Scientist: The target is an ABM domain-containing protein from Thermodesulfobacteriota, possibly a single domain of it. The site is mostly helical, with some adjoining loop residues.

The target sequence is: MLILIAKFRTKPERRKQMMEMSRGMLEPSRGEEGCIVYEFLRDPFDPDSFTFYEKWRSRKDLDLHFEMPHFKEFEKTFPDMIDGPESVVAYEVSGESVIA

The starting antibody Fv is: VH: DVQLQESGPSLVKPSQTLSLTCSVTGDTRLVRGVSWIRKFPGNRLEYMGYVLDSGSTYYNPSLKSRISITRDTSKNQYYLDLNSVTTEDTATYYCANLMLDYWGQGTLVTVSA VL: DIVLTQSPATLSVTPGNSVSLSCRASQSVKNFLHWYQQKSHESPRLLIKYAKTLDSGIPSRFSGSGSGTDFTLSINSVETEDFGMYFCQQFKSEPFTFGGGTKLEIK

The two are predicted to dock like this:
Amino acid sequence: MLILIAKFRTKPERRKQMMEMSRGMLEPSRGEEGCIVYEFLRDPFDPDSFTFYEKWRSRKDLDLHFEMPHFKEFEKTFPDMIDGPESVVAYEVSGESVIA
Amino acid sequence: DVQLQESGPSLVKPSQTLSLTCSVTGDTRLVRGVSWIRKFPGNRLEYMGYVLDSGSTYYNPSLKSRISITRDTSKNQYYLDLNSVTTEDTATYYCANLMLDYWGQGTLVTVSA
Amino acid sequence: DIVLTQSPATLSVTPGNSVSLSCRASQSVKNFLHWYQQKSHESPRLLIKYAKTLDSGIPSRFSGSGSGTDFTLSINSVETEDFGMYFCQQFKSEPFTFGGGTKLEIK
């Protein structure tokens, strides 16, 4: 099981487009067989700071996600809309338990 | 734009290994893994498997003991090996990107004594 | 394996008329279904992505509909270059599978 955290800042003038495109990623990504969680999050105190929080069944399933047509379509314009580098970190987890 | 092209022998004898190469040219960033598909006489298509640039593979269970798909990242080349072929492996073989947006032109492989 | 059943197997049509081709999945593929055209001696050509979205450069006379298990490719006013094989393909679950195809031929 794998947790992916992708963080980036948008150019202010592209914020609306980024939110619309990122919203469009949710349903297709959640429909993928290996997707456990797929969330698009915004910092309430920085309107241009965004996070994708994702959970994948395996590294192979994440690699497959990057080749999906919905991801490739997103990838075409995403670099032009960000301000500075994206941070993408994968955490390989051995397990989880519900605390609350 | 990107181009994929299959190359290899057009005639293979039964019990031998069928070996094909997929060469990717043009905007190679559009292809981060390759799928192999074959079309039998009678127009039936079969998805054979893939290799990702990460090295992850998937093989159709119908072929799992006979198939190997590999890559050479430095050459933008991807390879299909199908062992112990029979006349039932006669087909047109295609390489494509993982989700089948871009296809090679296909190569007919005949398995015959 | 998800089985895709295409019907009819062959469809004879006079150019200018409209047709619909059916693809039925053995279990839900949601909208993870593509449509391809393959003419004689050519590679498959992607027509419709995600059941409904035309690929770039595909004429607007082609359209797709459906979700889940029942899908339709429609060709409004068939032209002579449209004759050939049509395949549906699911990419929801491995192994990815194709339908048996529908041959569109001149009446």

Colleague: All the structures and outcomes here are computational estimates, with nothing measured. Numbering runs sequentially along each chain, not by an antibody scheme. Binder residues carry VH or VL, and the others are the target's. The starting design is the current lead until a candidate beats it.

Scientist: Could VH M99A, VH D101E and VL E94G boost binding?

Colleague: No, they likely reduce it sharply. In CDR-H3, VH M99 rests against target M68 and P69, and VH D101 forms a salt bridge with K72. VL E94, in CDR-L3, pairs with K60. The candidate has no reliable pose, so the loss can't be traced to one mutation.

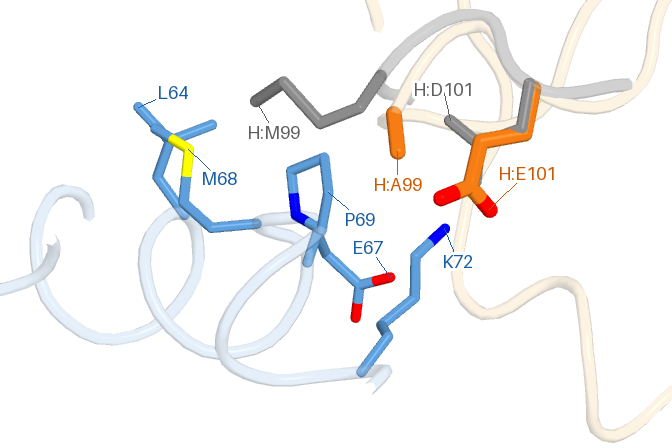
VH M99A and D101E overlaid on the earlier pose near target M68, P69 and K72, with old side chains gray, new ones orange and target residues blue. Throughout, dashed lines are the polar contacts of just the one model drawn; the text counts only contacts that most of the models share.

Scientist: Could VH N97T with VL E94D weaken the interaction?

Colleague: Yes, it likely weakens it greatly. VH N97, in CDR-H3, only grazes target K72. Aspartate at VL 94 keeps the charge but has less reach toward K60. With no dependable pose, the cause stays open.

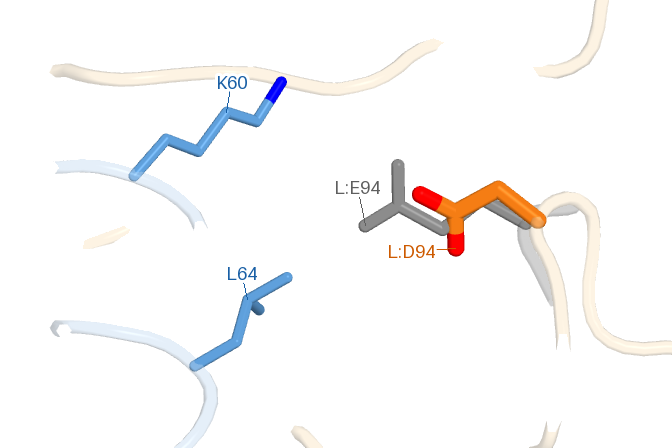
VL E94D beside target K60 and L64.

Scientist: Do VL F32H, Y50F and E94R render the binder less effective?

Colleague: Yes, far less effective in the prediction, with no settled pose. VL F32, in CDR-L1, lies against target G31 and E32. VL Y50, in CDR-L2, contacts P69 and hydrogen-bonds to H70. Phenylalanine lacks its hydroxyl, and arginine at VL 94 could repel K60, so several explanations fit.

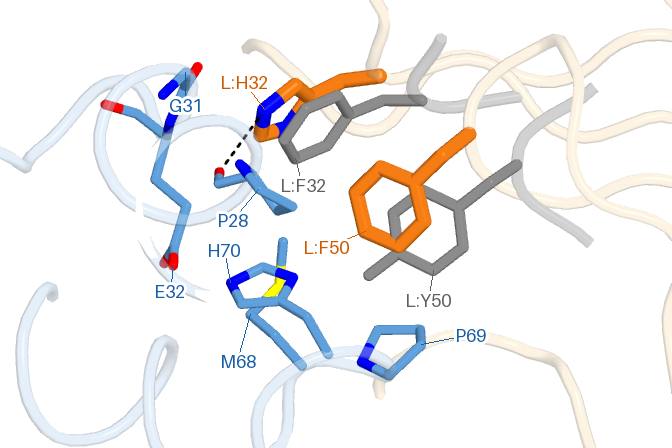
VL F32H and Y50F near target G31, E32, P69 and H70.

Scientist: What's the verdict on VH N97T with VL F32P?

Colleague: Unfavourable, with much weaker predicted binding and an uncertain pose. Proline removes the aromatic face covering target G31 and E32 and constrains the loop. But VH N97T also appears in an earlier large loss, so either could be responsible.

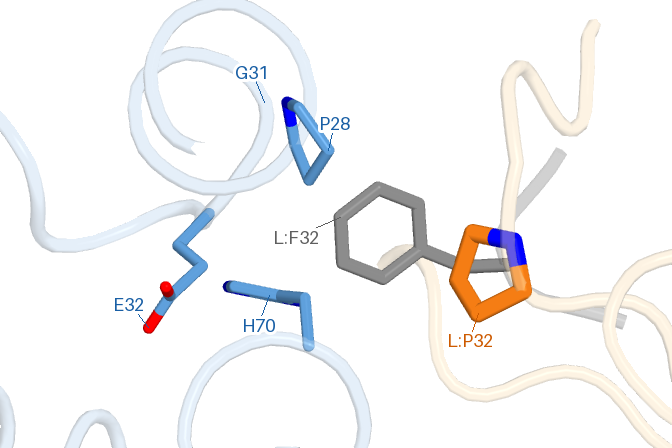
VL F32P near target G31 and E32.

Scientist: Could VH D101E with VL E94L boost binding?

Colleague: Yes, it likely does, and this becomes the current lead. The longer VH E101 keeps the salt bridge to target K72 and also reaches P69. VL L94 gives up the K60 salt bridge and just brushes L64, while the backbone of VH T57 now hydrogen-bonds to K60. VH S54 loses its bond to D63, and VH L98 its contact with L64. The extra reach may help, though neither mutation is isolated.

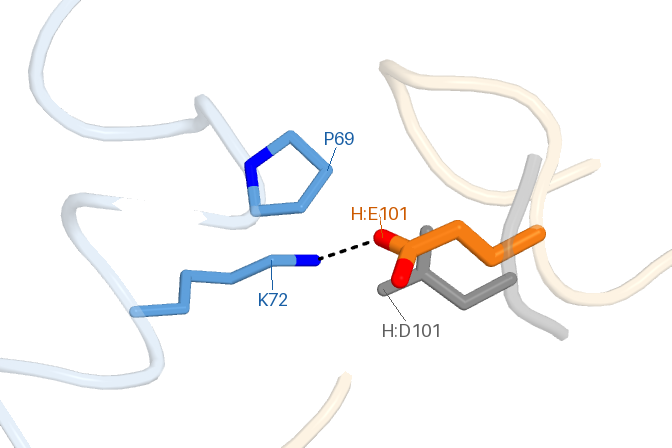
VH D101E beside target P69 and K72.

Scientist: Could VH R32H, VH Y50M and VL K30S weaken the interaction?

Colleague: Yes, they likely weaken it. VH R32, in CDR-H1, forms salt bridges with target E67 and E75 and hydrogen-bonds to the F66 backbone. Histidine, shorter and mostly neutral, holds only E67, which plausibly explains the drop. In CDR-H2, VH M50 still contacts L64 as tyrosine does, while VL S30, in CDR-L1, loses lysine's contact with G31.

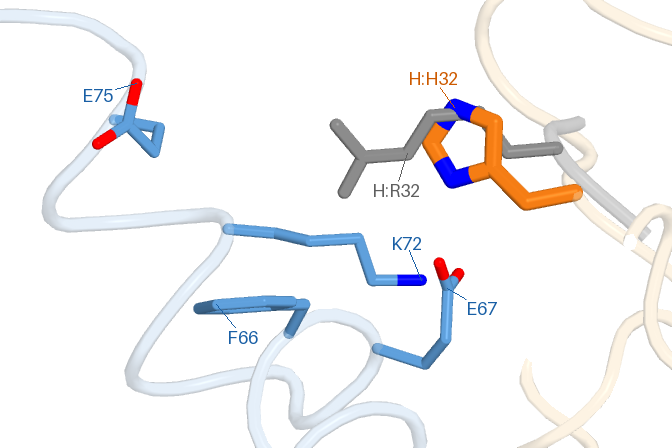
VH R32H near target F66, E67 and E75.

Scientist: Do VH G33S and M99A render the binder less effective?

Colleague: Yes, the model makes it much less effective. In the current lead, VH M99 spans target L64, E67, M68 and P69, whereas alanine reaches only P69. In CDR-H1, VH S33 bonds to E67 where glycine makes no lasting contact, but VH R32 loses F66 and E67, and VH D53 sits near E67's like charge. VH S54 regains D63, apparently too little to offset the lost packing and disturbed charges.

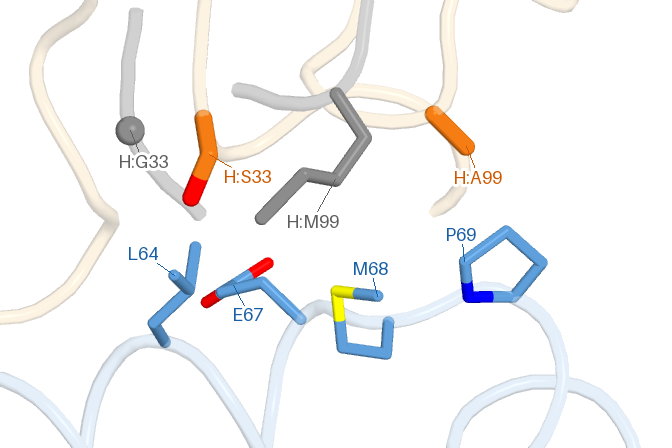
VH M99A and G33S near target L64, E67, M68 and P69.

Scientist: What's the verdict on VH S56D with VL K92I?

Colleague: Unfavourable, with weaker binding expected. VH S56, in CDR-H2, skims target K60 and D63, and aspartate puts a negative charge beside D63. VL K92, in CDR-L3, bonds to the G31 backbone and pairs with E33, which isoleucine cannot do. VL K30 picks up the G31 bond, but VL S93 loses its bond to E33. Both mutations seem poorly suited to acidic neighbours.

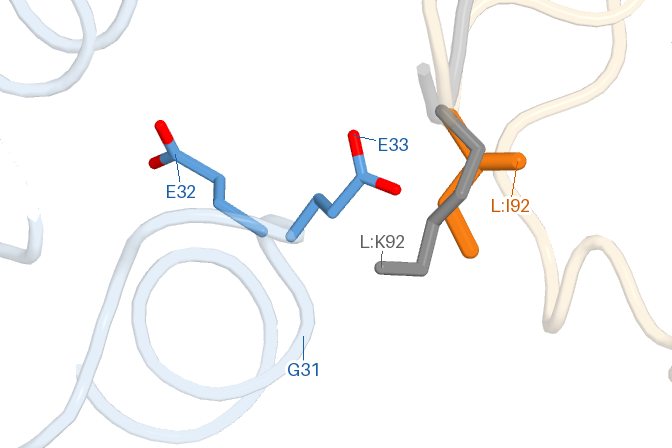
VL K92I beside target G31, E32 and E33.

Scientist: Could VH Y50H, VH S56V and VL F32L boost binding?

Colleague: No, they likely cut it severely, and no credible pose emerges. In the current lead, VH Y50 contacts target L64, VH S56 is marginal, and VL F32 covers G31, E32 and M68. Shrinking the aromatic side chains may cost packing, but that is conjecture.

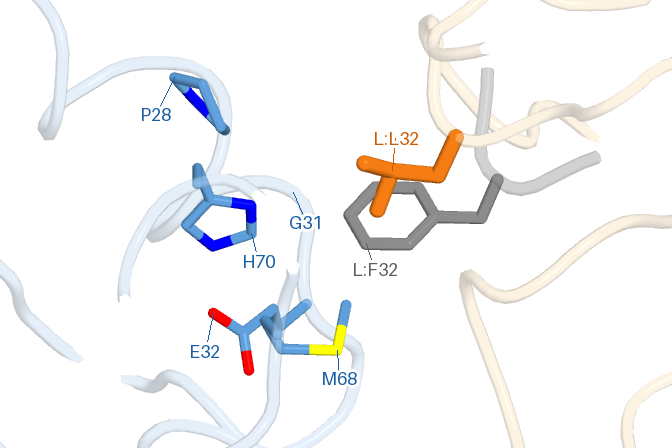
VL F32L near target G31, E32 and M68.

Scientist: Could VH S56T, VL F32Y and VL K92A weaken the interaction?

Colleague: Yes, likely by a wide margin. Threonine enlarges a peripheral residue, tyrosine adds a hydroxyl to the ring against target G31 and M68, and alanine removes the charge facing E33. The pose is unresolved, so contacts can't explain the result.

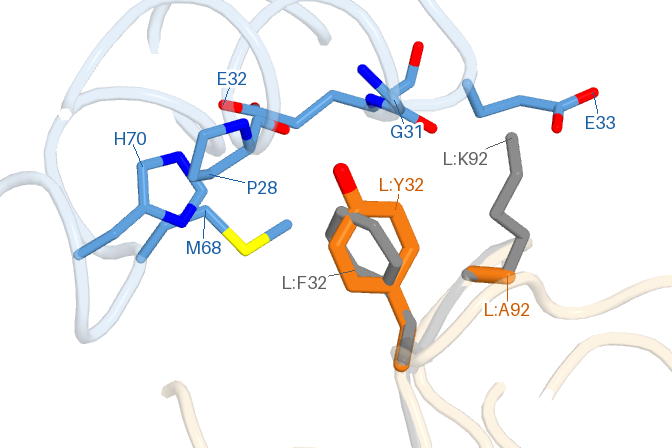
VL F32Y and K92A overlaid on the earlier pose near target G31, E33 and M68.

Scientist: Do VH E101Q, VL F32I and VL Y50T render the binder less effective?

Colleague: Yes, far less effective as modelled. Glutamine cannot form the salt bridge to target K72, and the rings over G31 and P69 give way to short, branched side chains. Any of these could matter, and there is no trustworthy pose to separate them.

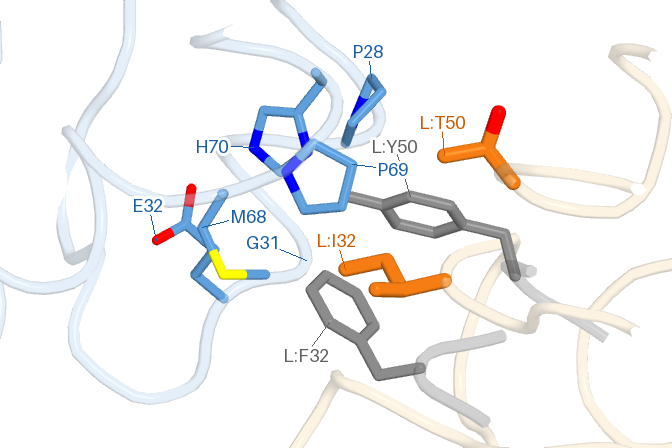
VL F32I and Y50T near target G31, M68, P69 and H70.

Scientist: What's the verdict on VH T57W with VL K92H?

Colleague: Favourable: predicted binding improves, making this the current lead. VH W57, in CDR-H2, keeps the bond to target K60, which uses its backbone and so needs no particular side chain. VL H92 rests against E33 without lysine's salt bridge, and VL K30 takes over the G31 backbone bond. These contacts don't really explain the gain.

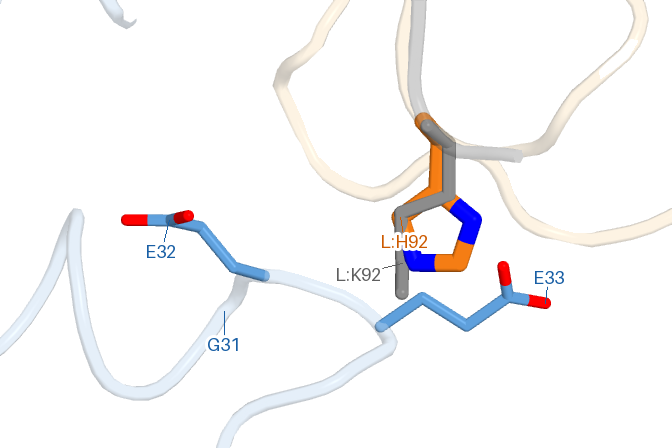
VL K92H beside target G31, E32 and E33.

Scientist: Could VH L98V, VL H92K and VL S93K boost binding?

Colleague: Yes, they likely boost it, and the current lead now carries them. Restored VL K92 pairs with target E33 and reclaims the G31 bond from VL K30. VL K93 lies against E33, replacing serine's hydrogen bond. In CDR-H3, VH V98 keeps leucine's contact with E67, and elsewhere VH S56 settles against D63. More positive charge beside an acidic loop may help, but the credit is shared.

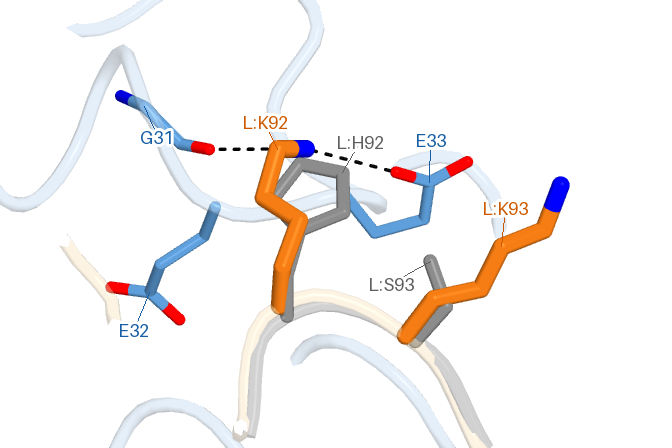
VL H92K and S93K beside target G31, E32 and E33.

Scientist: Could VH R32H, VH S54T and VL K93A weaken the interaction?

Colleague: Yes, they likely do. Histidine again holds target E67 but gives up arginine's salt bridges and the F66 bond. VL A93 scarcely reaches E33, and VL F32 loses M68. At VH 54, in CDR-H2, serine and threonine alike only graze D63. The lost positive charges are the more plausible cause.

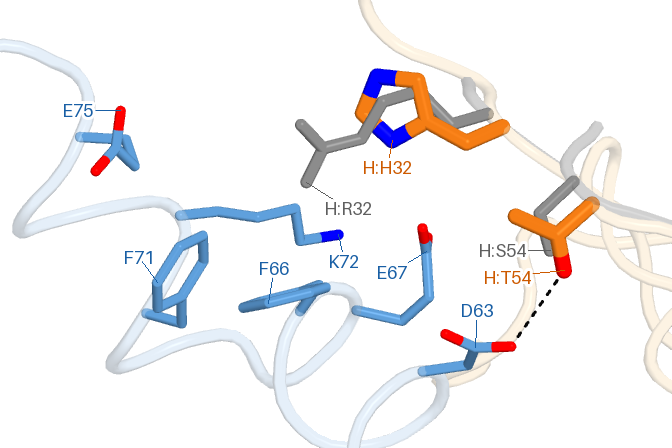
VH R32H and S54T near target D63, F66, E67 and E75.

Scientist: Do VL F32L and L94I render the binder less effective?

Colleague: Yes, it is predicted to be less effective. Leucine at VL 32 only brushes target G31, E32 and M68, and VL K92 loses its G31 bond. VL I94 stays marginal, near K60 and L64. This suggests that phenylalanine's flat ring fits this surface better than a branched side chain.

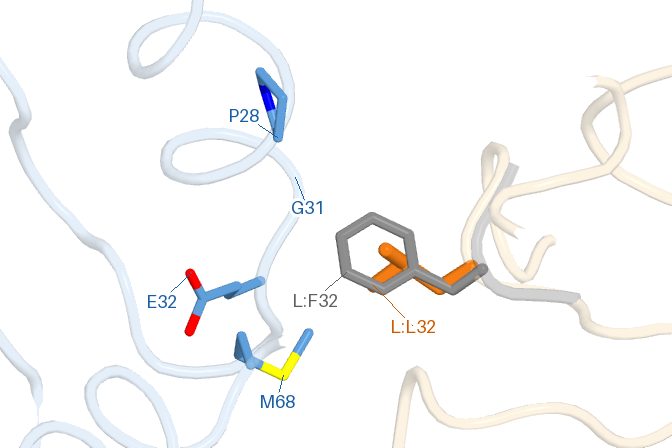
VL F32L near target G31, E32 and M68.

Scientist: What's the verdict on VH L52V with VL K30H?

Colleague: Neutral. Predicted binding is about unchanged, so the current lead stays. In CDR-H2, the shorter VH V52 keeps target E67 but loses D63, while VL H30 contacts E27 instead of G31. These contacts seem adjustable, unless the effects cancel.

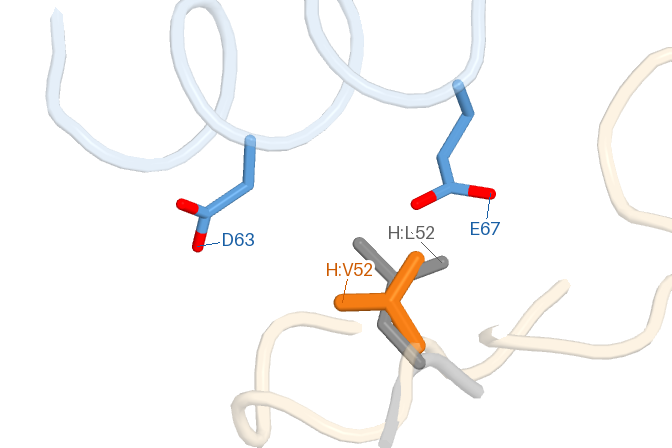
VH L52V beside target D63 and E67.

Scientist: Could VH L30E, R32L and Y50L boost binding?

Colleague: No, they likely reduce it. Leucine at VH 32 loses the polar links to target F66, E67 and E75, and VH L50 hardly reaches L64. VH E30, in CDR-H1, only skims K72, as leucine does. VH L52 also loses E67, and VH S56 loses D63. This fits a preference for arginine at VH 32, without isolating it.

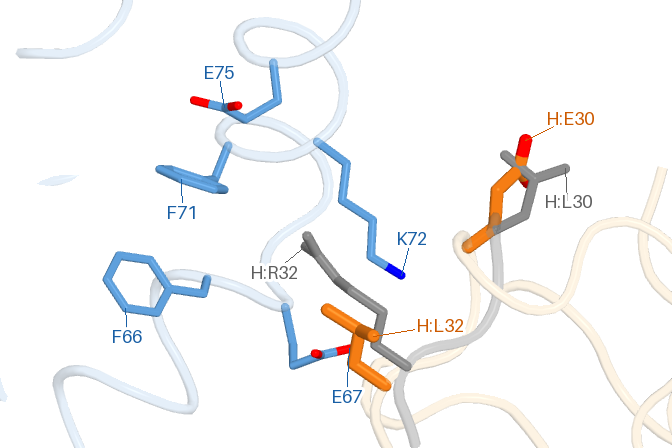
VH R32L and L30E near target E67, K72 and E75.

Scientist: Could VH L52R with VL F32R weaken the interaction?

Colleague: Yes, it likely weakens it greatly, and the binder adopts a different pose. VH R52 leaves target D63 and E67 to pair with D83, close to the like charge of R9. VL R32 leaves G31, E32 and M68 for salt bridges with E75 and E86. These new pairs apparently cannot replace the original fit.

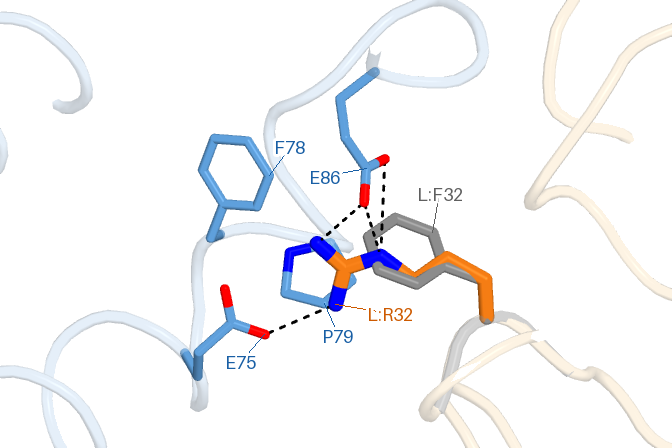
VL F32R near target E75, F78, P79 and E86, with the old binder overlaid on the new pose.

Scientist: Which design comes out best overall?

Colleague: The one carrying VH T57W, L98V and D101E with VL S93K and E94L, and with VL K92 restored. Its predicted binding is far better than the starting design's, and its modelled interface is confident.

Its sequence is: VH: DVQLQESGPSLVKPSQTLSLTCSVTGDTRLVRGVSWIRKFPGNRLEYMGYVLDSGSWYYNPSLKSRISITRDTSKNQYYLDLNSVTTEDTATYYCANVMLEYWGQGTLVTVSA VL: DIVLTQSPATLSVTPGNSVSLSCRASQSVKNFLHWYQQKSHESPRLLIKYAKTLDSGIPSRFSGSGSGTDFTLSINSVETEDFGMYFCQQFKKLPFTFGGGTKLEIK

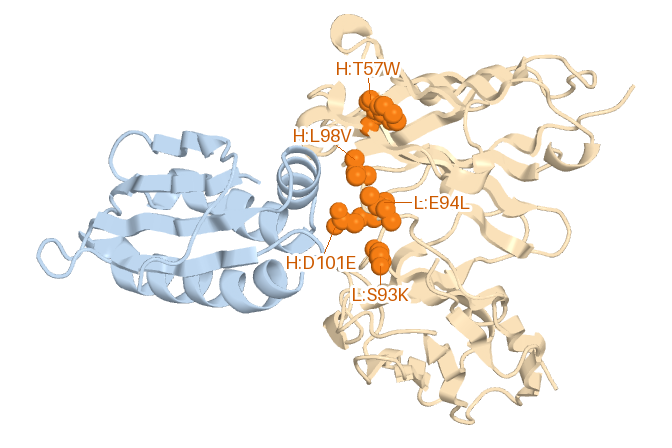
The final complex, with the target pale blue, the binder pale orange and side chains that differ from the start as orange spheres.

Scientist: So what does this target want from a binder?

Colleague: The predictions favour nonpolar packing around target L64, M68 and P69, flanked by complementary charges. The packing comes from a long methionine at VH 99 and aromatics at VH 50, VL 32, VL 50 and VL 91, with VL Y50 also hydrogen-bonding to H70. For charge, they favour arginine at VH 32 facing E67 and E75, glutamate at VH 101 facing K72, and lysines at VL 92 and 93 beside E33. Histidine at VL 92 also appears in an improved design, and the VL 94 salt bridge to K60 is dispensable.

They argue against trimming VH M99, replacing VH R32 or VL F32, placing an acid beside D63, and putting arginines at VH 52 and VL 32 together. Since the mutations come in groups, these preferences remain inferences about each position.